Engineer: The target is the eukaryotic 50S ribosomal protein L23.

Target sequence: MDKYRIVRHPLTTEHAMKKIEDHNTLVFVCDNRASKPQIKKAVKQLYNVDCIKVNTLIRTDGLKKAYVKLKSEDDALEVANAIGII

Starting minibinder: MEIEELYRRFKEYDKGFEENMEFYEKKYEKLAEEGKDAYERVEGEEKERIRKLYESAYEILRKARESKGEEKKLYLRLFRRFLKLIFKKLLRNA

Modelled complex:
């Protein structure tokens, strides 16, 4: 599964912005079959960012929401700004 | 002004920000301007990183001033967050 099928798009909702501010965490919509290791790899390939963990849940529409926490030396707001999601 | 005092003031304004965002908008902008002295002393790749953050902060402030209601609040919260990041980086380079 290539990285564009694994990670579909970021979320920019108010809740997602609070995750950036309060938890150093980016939020993405992913394919529901994407595993946490696959999401980790895709985020690294797409954005050159190392994450320390990925938490996921399944949305009612069948897609997967992924909470991608960055390492402390990386800042989620700075990354989000650089990759254009804000 | 020293960057430590700027960050202390930033944290003080942050206590009241959610209750009166328009009042603190101008105060945060003034802090951003005063931080430029510390920014000018930064060297190397970190200077470019901080410069980009300043660009984004001012663009967001501009969007906040063109917005109303909940959209304005979102932009003002983002402006504050960019400024916090700028000051933390300036502190590390002081």
């Amino acid at each position: 599964m290539d990285k564009y099928r694994i990670v579909r798009h970021p979320l920019t909702t108010e809740h997602a912005m609070k995750k950036i501010e309060d938890h150093n965490t980016l939020v993405f919509v992913c394919d529901n079959r994407a595993s946490k290791p696959q999401i980790k790899k895709a985020v690294k390939q797409l954005y050159n960012v190392d994450c320390i963990k990925v938490n996921t849940l399944i949305r009612t529409d069948g897609l997967k929401k992924a909470y991608v926490k960055l390492k402390s030396e990386d800042d989620a707001l700075e990354v989000a700004n650089a990759i254009g999601i804000i | 002004m020293e960057i430590e005092e700027l960050y202390r003031r930033f944290k003080e304004y942050d206590k009241g920000f959610e209750e009166n965002m328009e009042f603190y908008e101008k105060k945060y902008e003034k802090l951003a301007e005063e931080g430029k002295d510390a920014y000018e002393r930064v060297e190397g790749e970190e200077k470019e990183r901080i410069r980009k953050l300043y660009e984004s902060a001012y663009e967001i402030l501009r969007k906040a001033r063109e917005s109303k209601g909940e959209e304005k609040k979102l932009y003002l919260r983002l402006f504050r967050r960019f400024l916090k990041l700028i000051f933390k980086k300036l502190l590390r380079n002081a």

Analyst: All structures and binding outcomes here are computed predictions, with no experiment behind them.

Engineer: What does K89R do in the binder's fourth helix?

Analyst: Predicted affinity falls. Binder K89 forms a salt bridge with target E78, whereas the arginine variant cannot be placed reliably on the target. The charge is preserved, so the length or shape of the side chain may matter here.

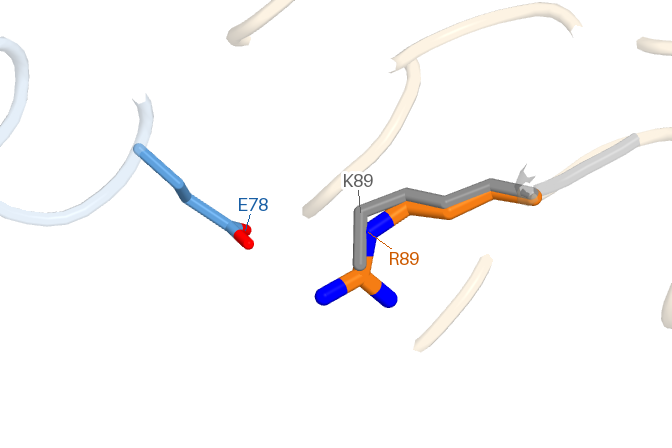
K89R overlaid on the parent's pose, with the old side chain in gray, the new one in orange and target E78 in blue. Throughout, dashed lines are the polar contacts of just the one model drawn; a bond that most other predictions lack is treated as absent in the text.

Engineer: What about R49M, in the third helix?

Analyst: This variant is expected to be a weaker binder. Binder R49 only grazes target E78, and with methionine the binding arrangement becomes uncertain. A positive charge near that glutamate may help even without close contact.

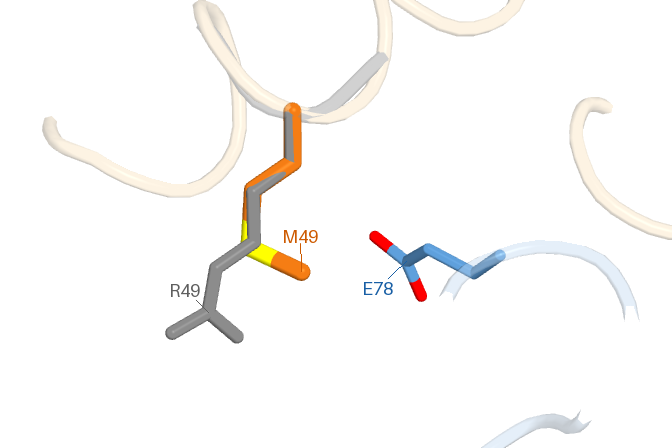
R49M overlaid on the parent's pose, beside target E78.

Engineer: And F82M, in the fourth helix?

Analyst: It is disfavored by the calculation. The ring of binder F82 rests against target L77, N81 and I86, a largely hydrophobic patch, and no dependable complex emerges with methionine. In this sequence, a flexible chain may be a poor substitute for the broad, rigid ring.

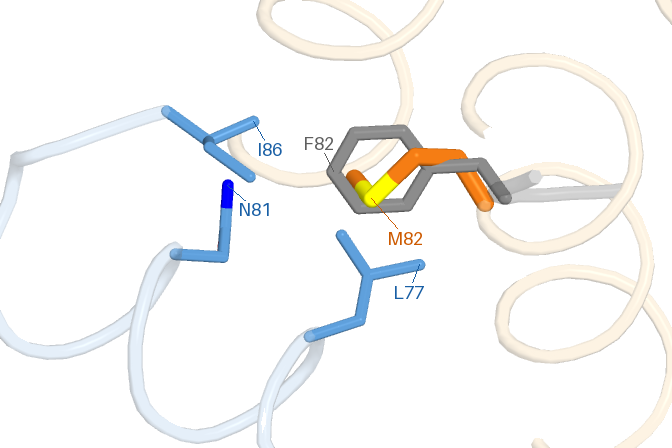
F82M with target L77, N81 and I86.

Engineer: How does R92K fare, near the end of that helix?

Analyst: Predicted affinity is about the same. Neither side chain keeps a lasting contact with the target, which probably explains the indifference. The starting design remains the parent sequence.

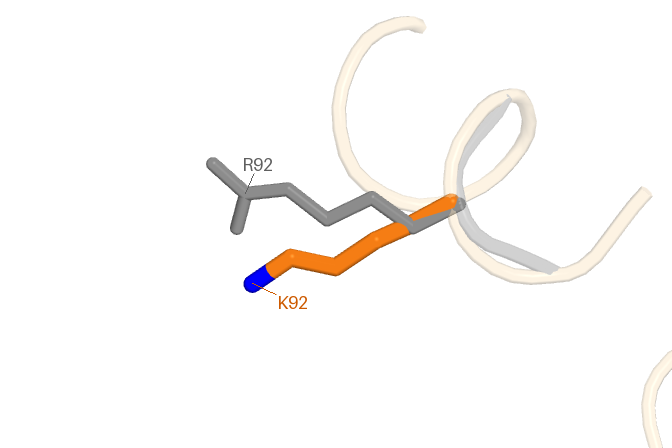
R92K with the old binder overlaid on the new pose and no target residue near enough to show.

Engineer: What happens with F82V?

Analyst: The replacement is expected to reduce affinity. The variant has no well-defined placement, and short, branched valine plausibly cannot cover target L77, N81 and I86 as phenylalanine does. As with methionine, hydrophobicity alone seems insufficient in this parent sequence.

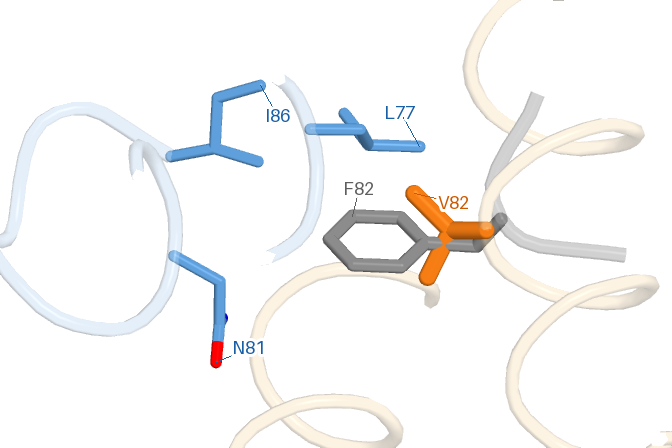
F82V with target L77, N81 and I86.

Engineer: And reversing a charge with R49E?

Analyst: Predicted affinity falls. The light contact of binder R49 with target E78 gives way to an uncertain complex. The two glutamates could repel, but neutral methionine is also disfavored, so loss of the arginine is the simpler inference.

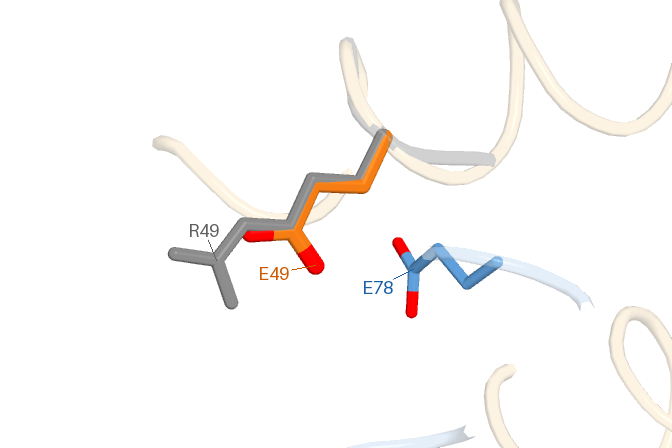
R49E overlaid on the parent's pose, beside target E78.

Engineer: What does S56G do in the third helix?

Analyst: This variant is expected to be a much stronger binder, and it becomes the parent sequence. Binder S56 hydrogen-bonds to target N81, while glycine only brushes N81 and I86. The gains appear elsewhere: binder K52 makes a backbone hydrogen bond to target N81, and binder I60 settles against target I86. Removing the side chain probably lets the helix sit closer to the target. That apparently outweighs glycine's usual cost to a helix and two other changes: binder R81 loses its packing against target E21, and binder E71 approaches the similarly charged target E14.

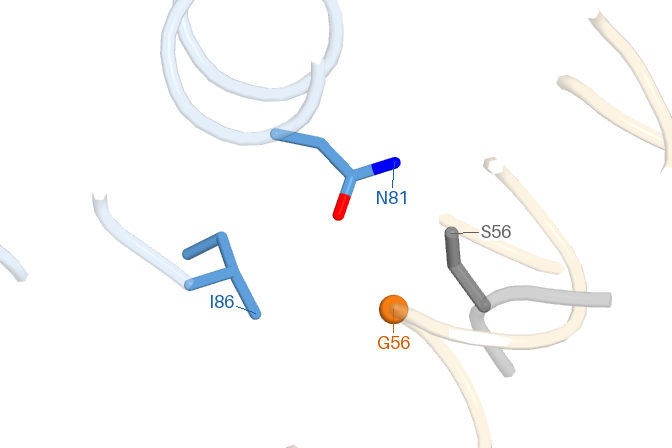
S56G with target N81 and I86.

Engineer: How about D37E, in the second helix?

Analyst: The calculation shows no real preference. The replacement lengthens an acidic side chain, but neither version engages the target consistently. The parent sequence keeps D37.

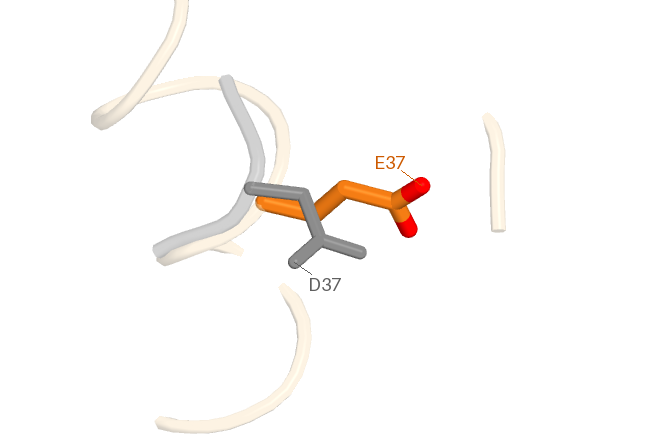
D37E, with no target residue near enough to show.

Engineer: What comes of E59K, in the third helix?

Analyst: Predicted affinity rises, and K59 joins G56 in the parent sequence. Both glutamate and lysine lie against target I86, so the contacts do not explain the gain. I86 ends the target chain shown, and a positive charge might suit its terminal carboxylate, but that is conjecture.

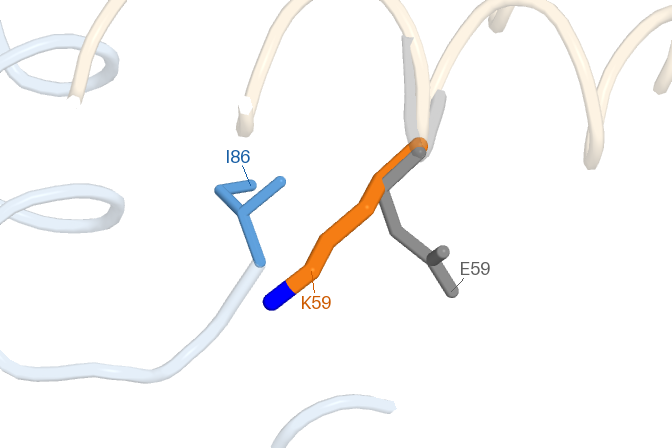
E59K with target I86.

Engineer: What does F82M do in this parent sequence?

Analyst: It leaves predicted affinity roughly unchanged. Methionine retains the packing against target L77 and N81 but loses I86, while binder L78 gains contact with target M17. The same replacement is disfavored in the starting design, so its effect depends on the surrounding sequence. Perhaps the third helix's new contacts make the ring less critical. F82 stays.

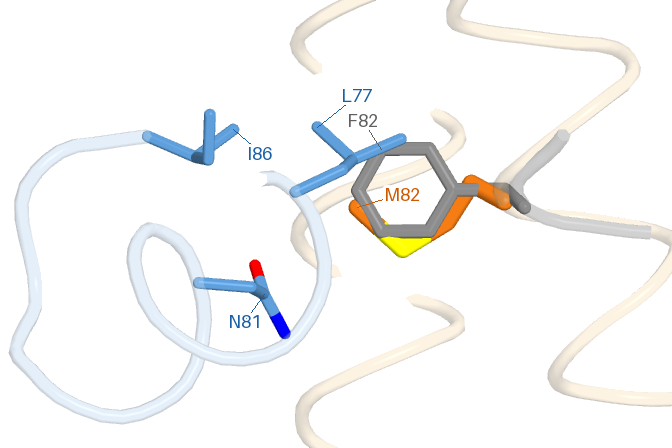
F82M with target L77, N81 and I86.

Engineer: And its neighbor in the fourth helix, with R81H?

Analyst: That replacement is expected to enhance affinity, and it is carried forward. In the parent sequence, binder R81 forms salt bridges with target E21 and D75, hydrogen-bonds to N24 and the backbone of I20 and E21, and leans on L77. Histidine hydrogen-bonds to target E21 and D75 and packs against D75 and L77.

It gives up the salt bridges and the longer reach, yet still links both acidic residues. A compact ring may fit this spot better and sacrifice less freedom of movement on binding. A longer list of contacts need not mean higher predicted affinity.

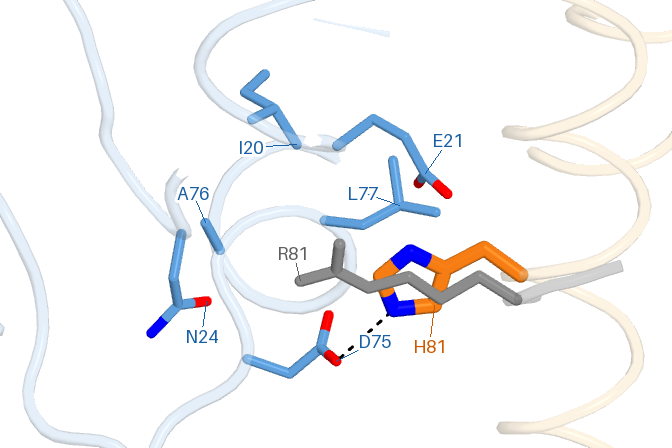
R81H with target I20, E21, N24, D75, A76 and L77.

Engineer: With H81 in place, what about F82I?

Analyst: The variant is expected to bind about as well as the parent sequence, which keeps F82. Isoleucine only skims target L77 and N81 and no longer reaches I86. Such thin packing at no evident cost again suggests that the rest of the interface now compensates.

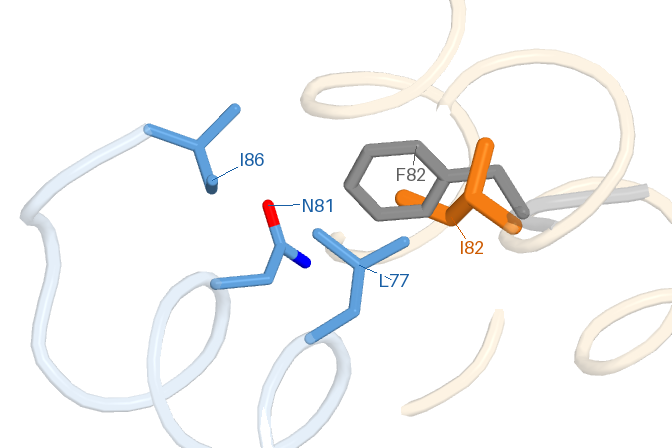
F82I with target L77, N81 and I86.

Engineer: What is the effect of G56L?

Analyst: Predicted affinity falls sharply. Binder G56 sits just within reach of target N81 and I86, and with leucine no convincing bound arrangement is found. Although leucine could suit a hydrophobic neighbor like I86, there seems to be no room for it between the helix and the target.

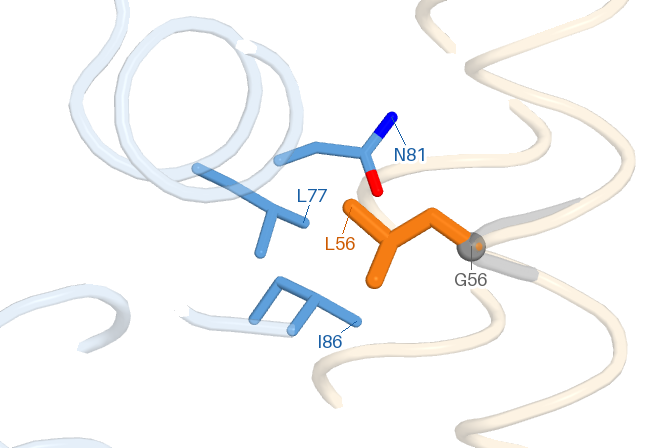
G56L overlaid on the parent's pose, with target L77, N81 and I86.

Engineer: How does L85M compare, in the fourth helix?

Analyst: It is neither favored nor disfavored by the calculation. Binder L85 rests against target D75 and E78, and methionine keeps that packing while also reaching L77. Either nonpolar chain appears to cover this surface adequately, and the parent sequence retains leucine.

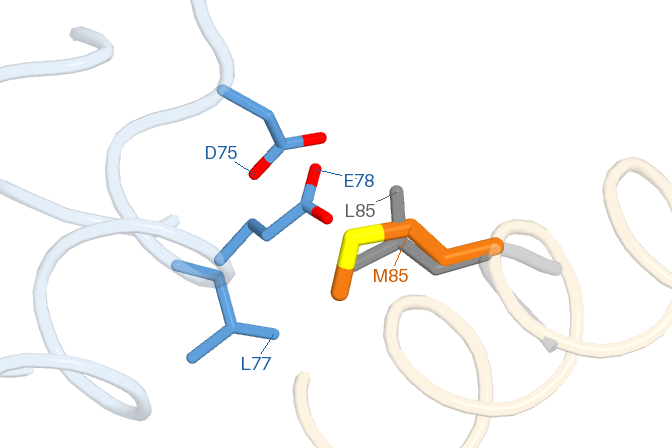
L85M with target D75, L77 and E78.

Engineer: And K52Y, in the third helix?

Analyst: Predicted affinity holds about level. Tyrosine makes the same backbone hydrogen bond to target N81 as lysine. A bond through the main chain can survive a very different side chain, which probably accounts for the tolerance. K52 stays in the binder.

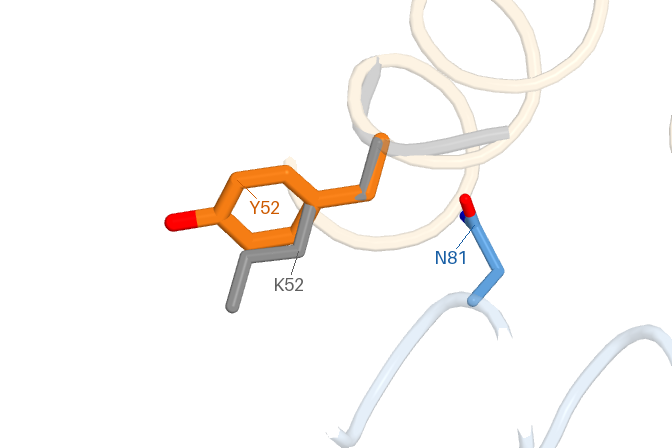
K52Y with target N81.

Engineer: What does G56R do?

Analyst: This variant is expected to be a far weaker binder. Where glycine lightly meets target N81 and I86, arginine leaves the binder without a reliable placement. Charged arginine and nonpolar leucine fare alike, and even serine is well behind glycine, so size is the likely problem.

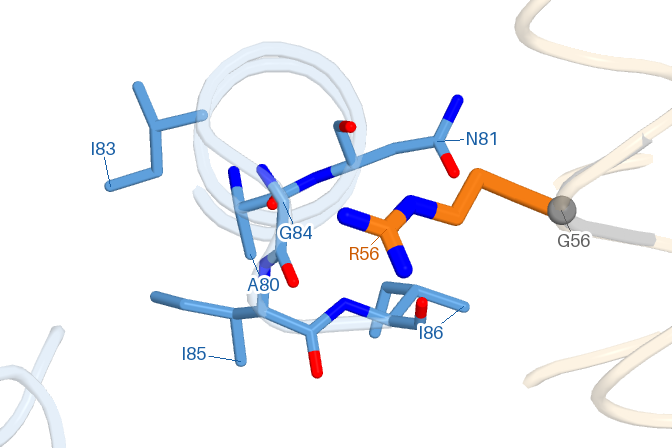
G56R overlaid on the parent's pose, with target A80, N81, I83, G84, I85 and I86.

Engineer: Which design comes out best overall?

Analyst: The one carrying S56G, E59K and R81H. It is expected to be a much stronger binder than the starting design, and its interface is predicted with confidence.

Final sequence: MEIEELYRRFKEYDKGFEENMEFYEKKYEKLAEEGKDAYERVEGEEKERIRKLYEGAYKILRKARESKGEEKKLYLRLFRHFLKLIFKKLLRNA

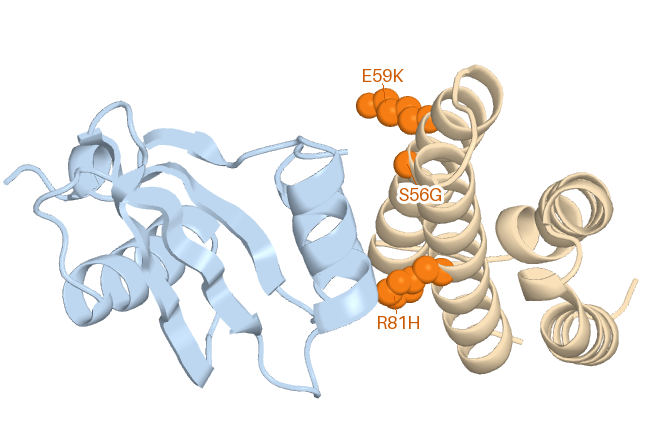
The final complex, with the target in pale blue, the binder in pale orange and the side chains changed by S56G, E59K and R81H as orange spheres.

Engineer: So what does this target want from a binder?

Analyst: The predictions favor a close fit by two helices. On the binder's third helix, they favor glycine at 56, facing target N81 and I86. Around it, position 52 supplies a backbone hydrogen bond to N81 with either lysine or tyrosine, I60 packs against I86, and lysine is preferred to glutamate at 59.

On the fourth helix, they favor compact, polar histidine at 81, linking target E21 and D75. Hydrophobic F82 covers target L77, N81 and I86, with methionine or isoleucine tolerated in the improved sequences. Leucine or methionine at 85 suits target D75 and E78, and K89 pairs with E78. Binder L74, R77 and L78 extend the packing across target E14, M17, K18, E21 and L77, and binder E71 lies against E14 despite their like charges, though no variant tests these positions.

Above all, the predictions argue against bulk at binder position 56. Judging from the starting design, they also disfavor replacing R49 with methionine or glutamate, exchanging K89 for arginine, and giving up the F82 ring before the neighboring helix fits closely.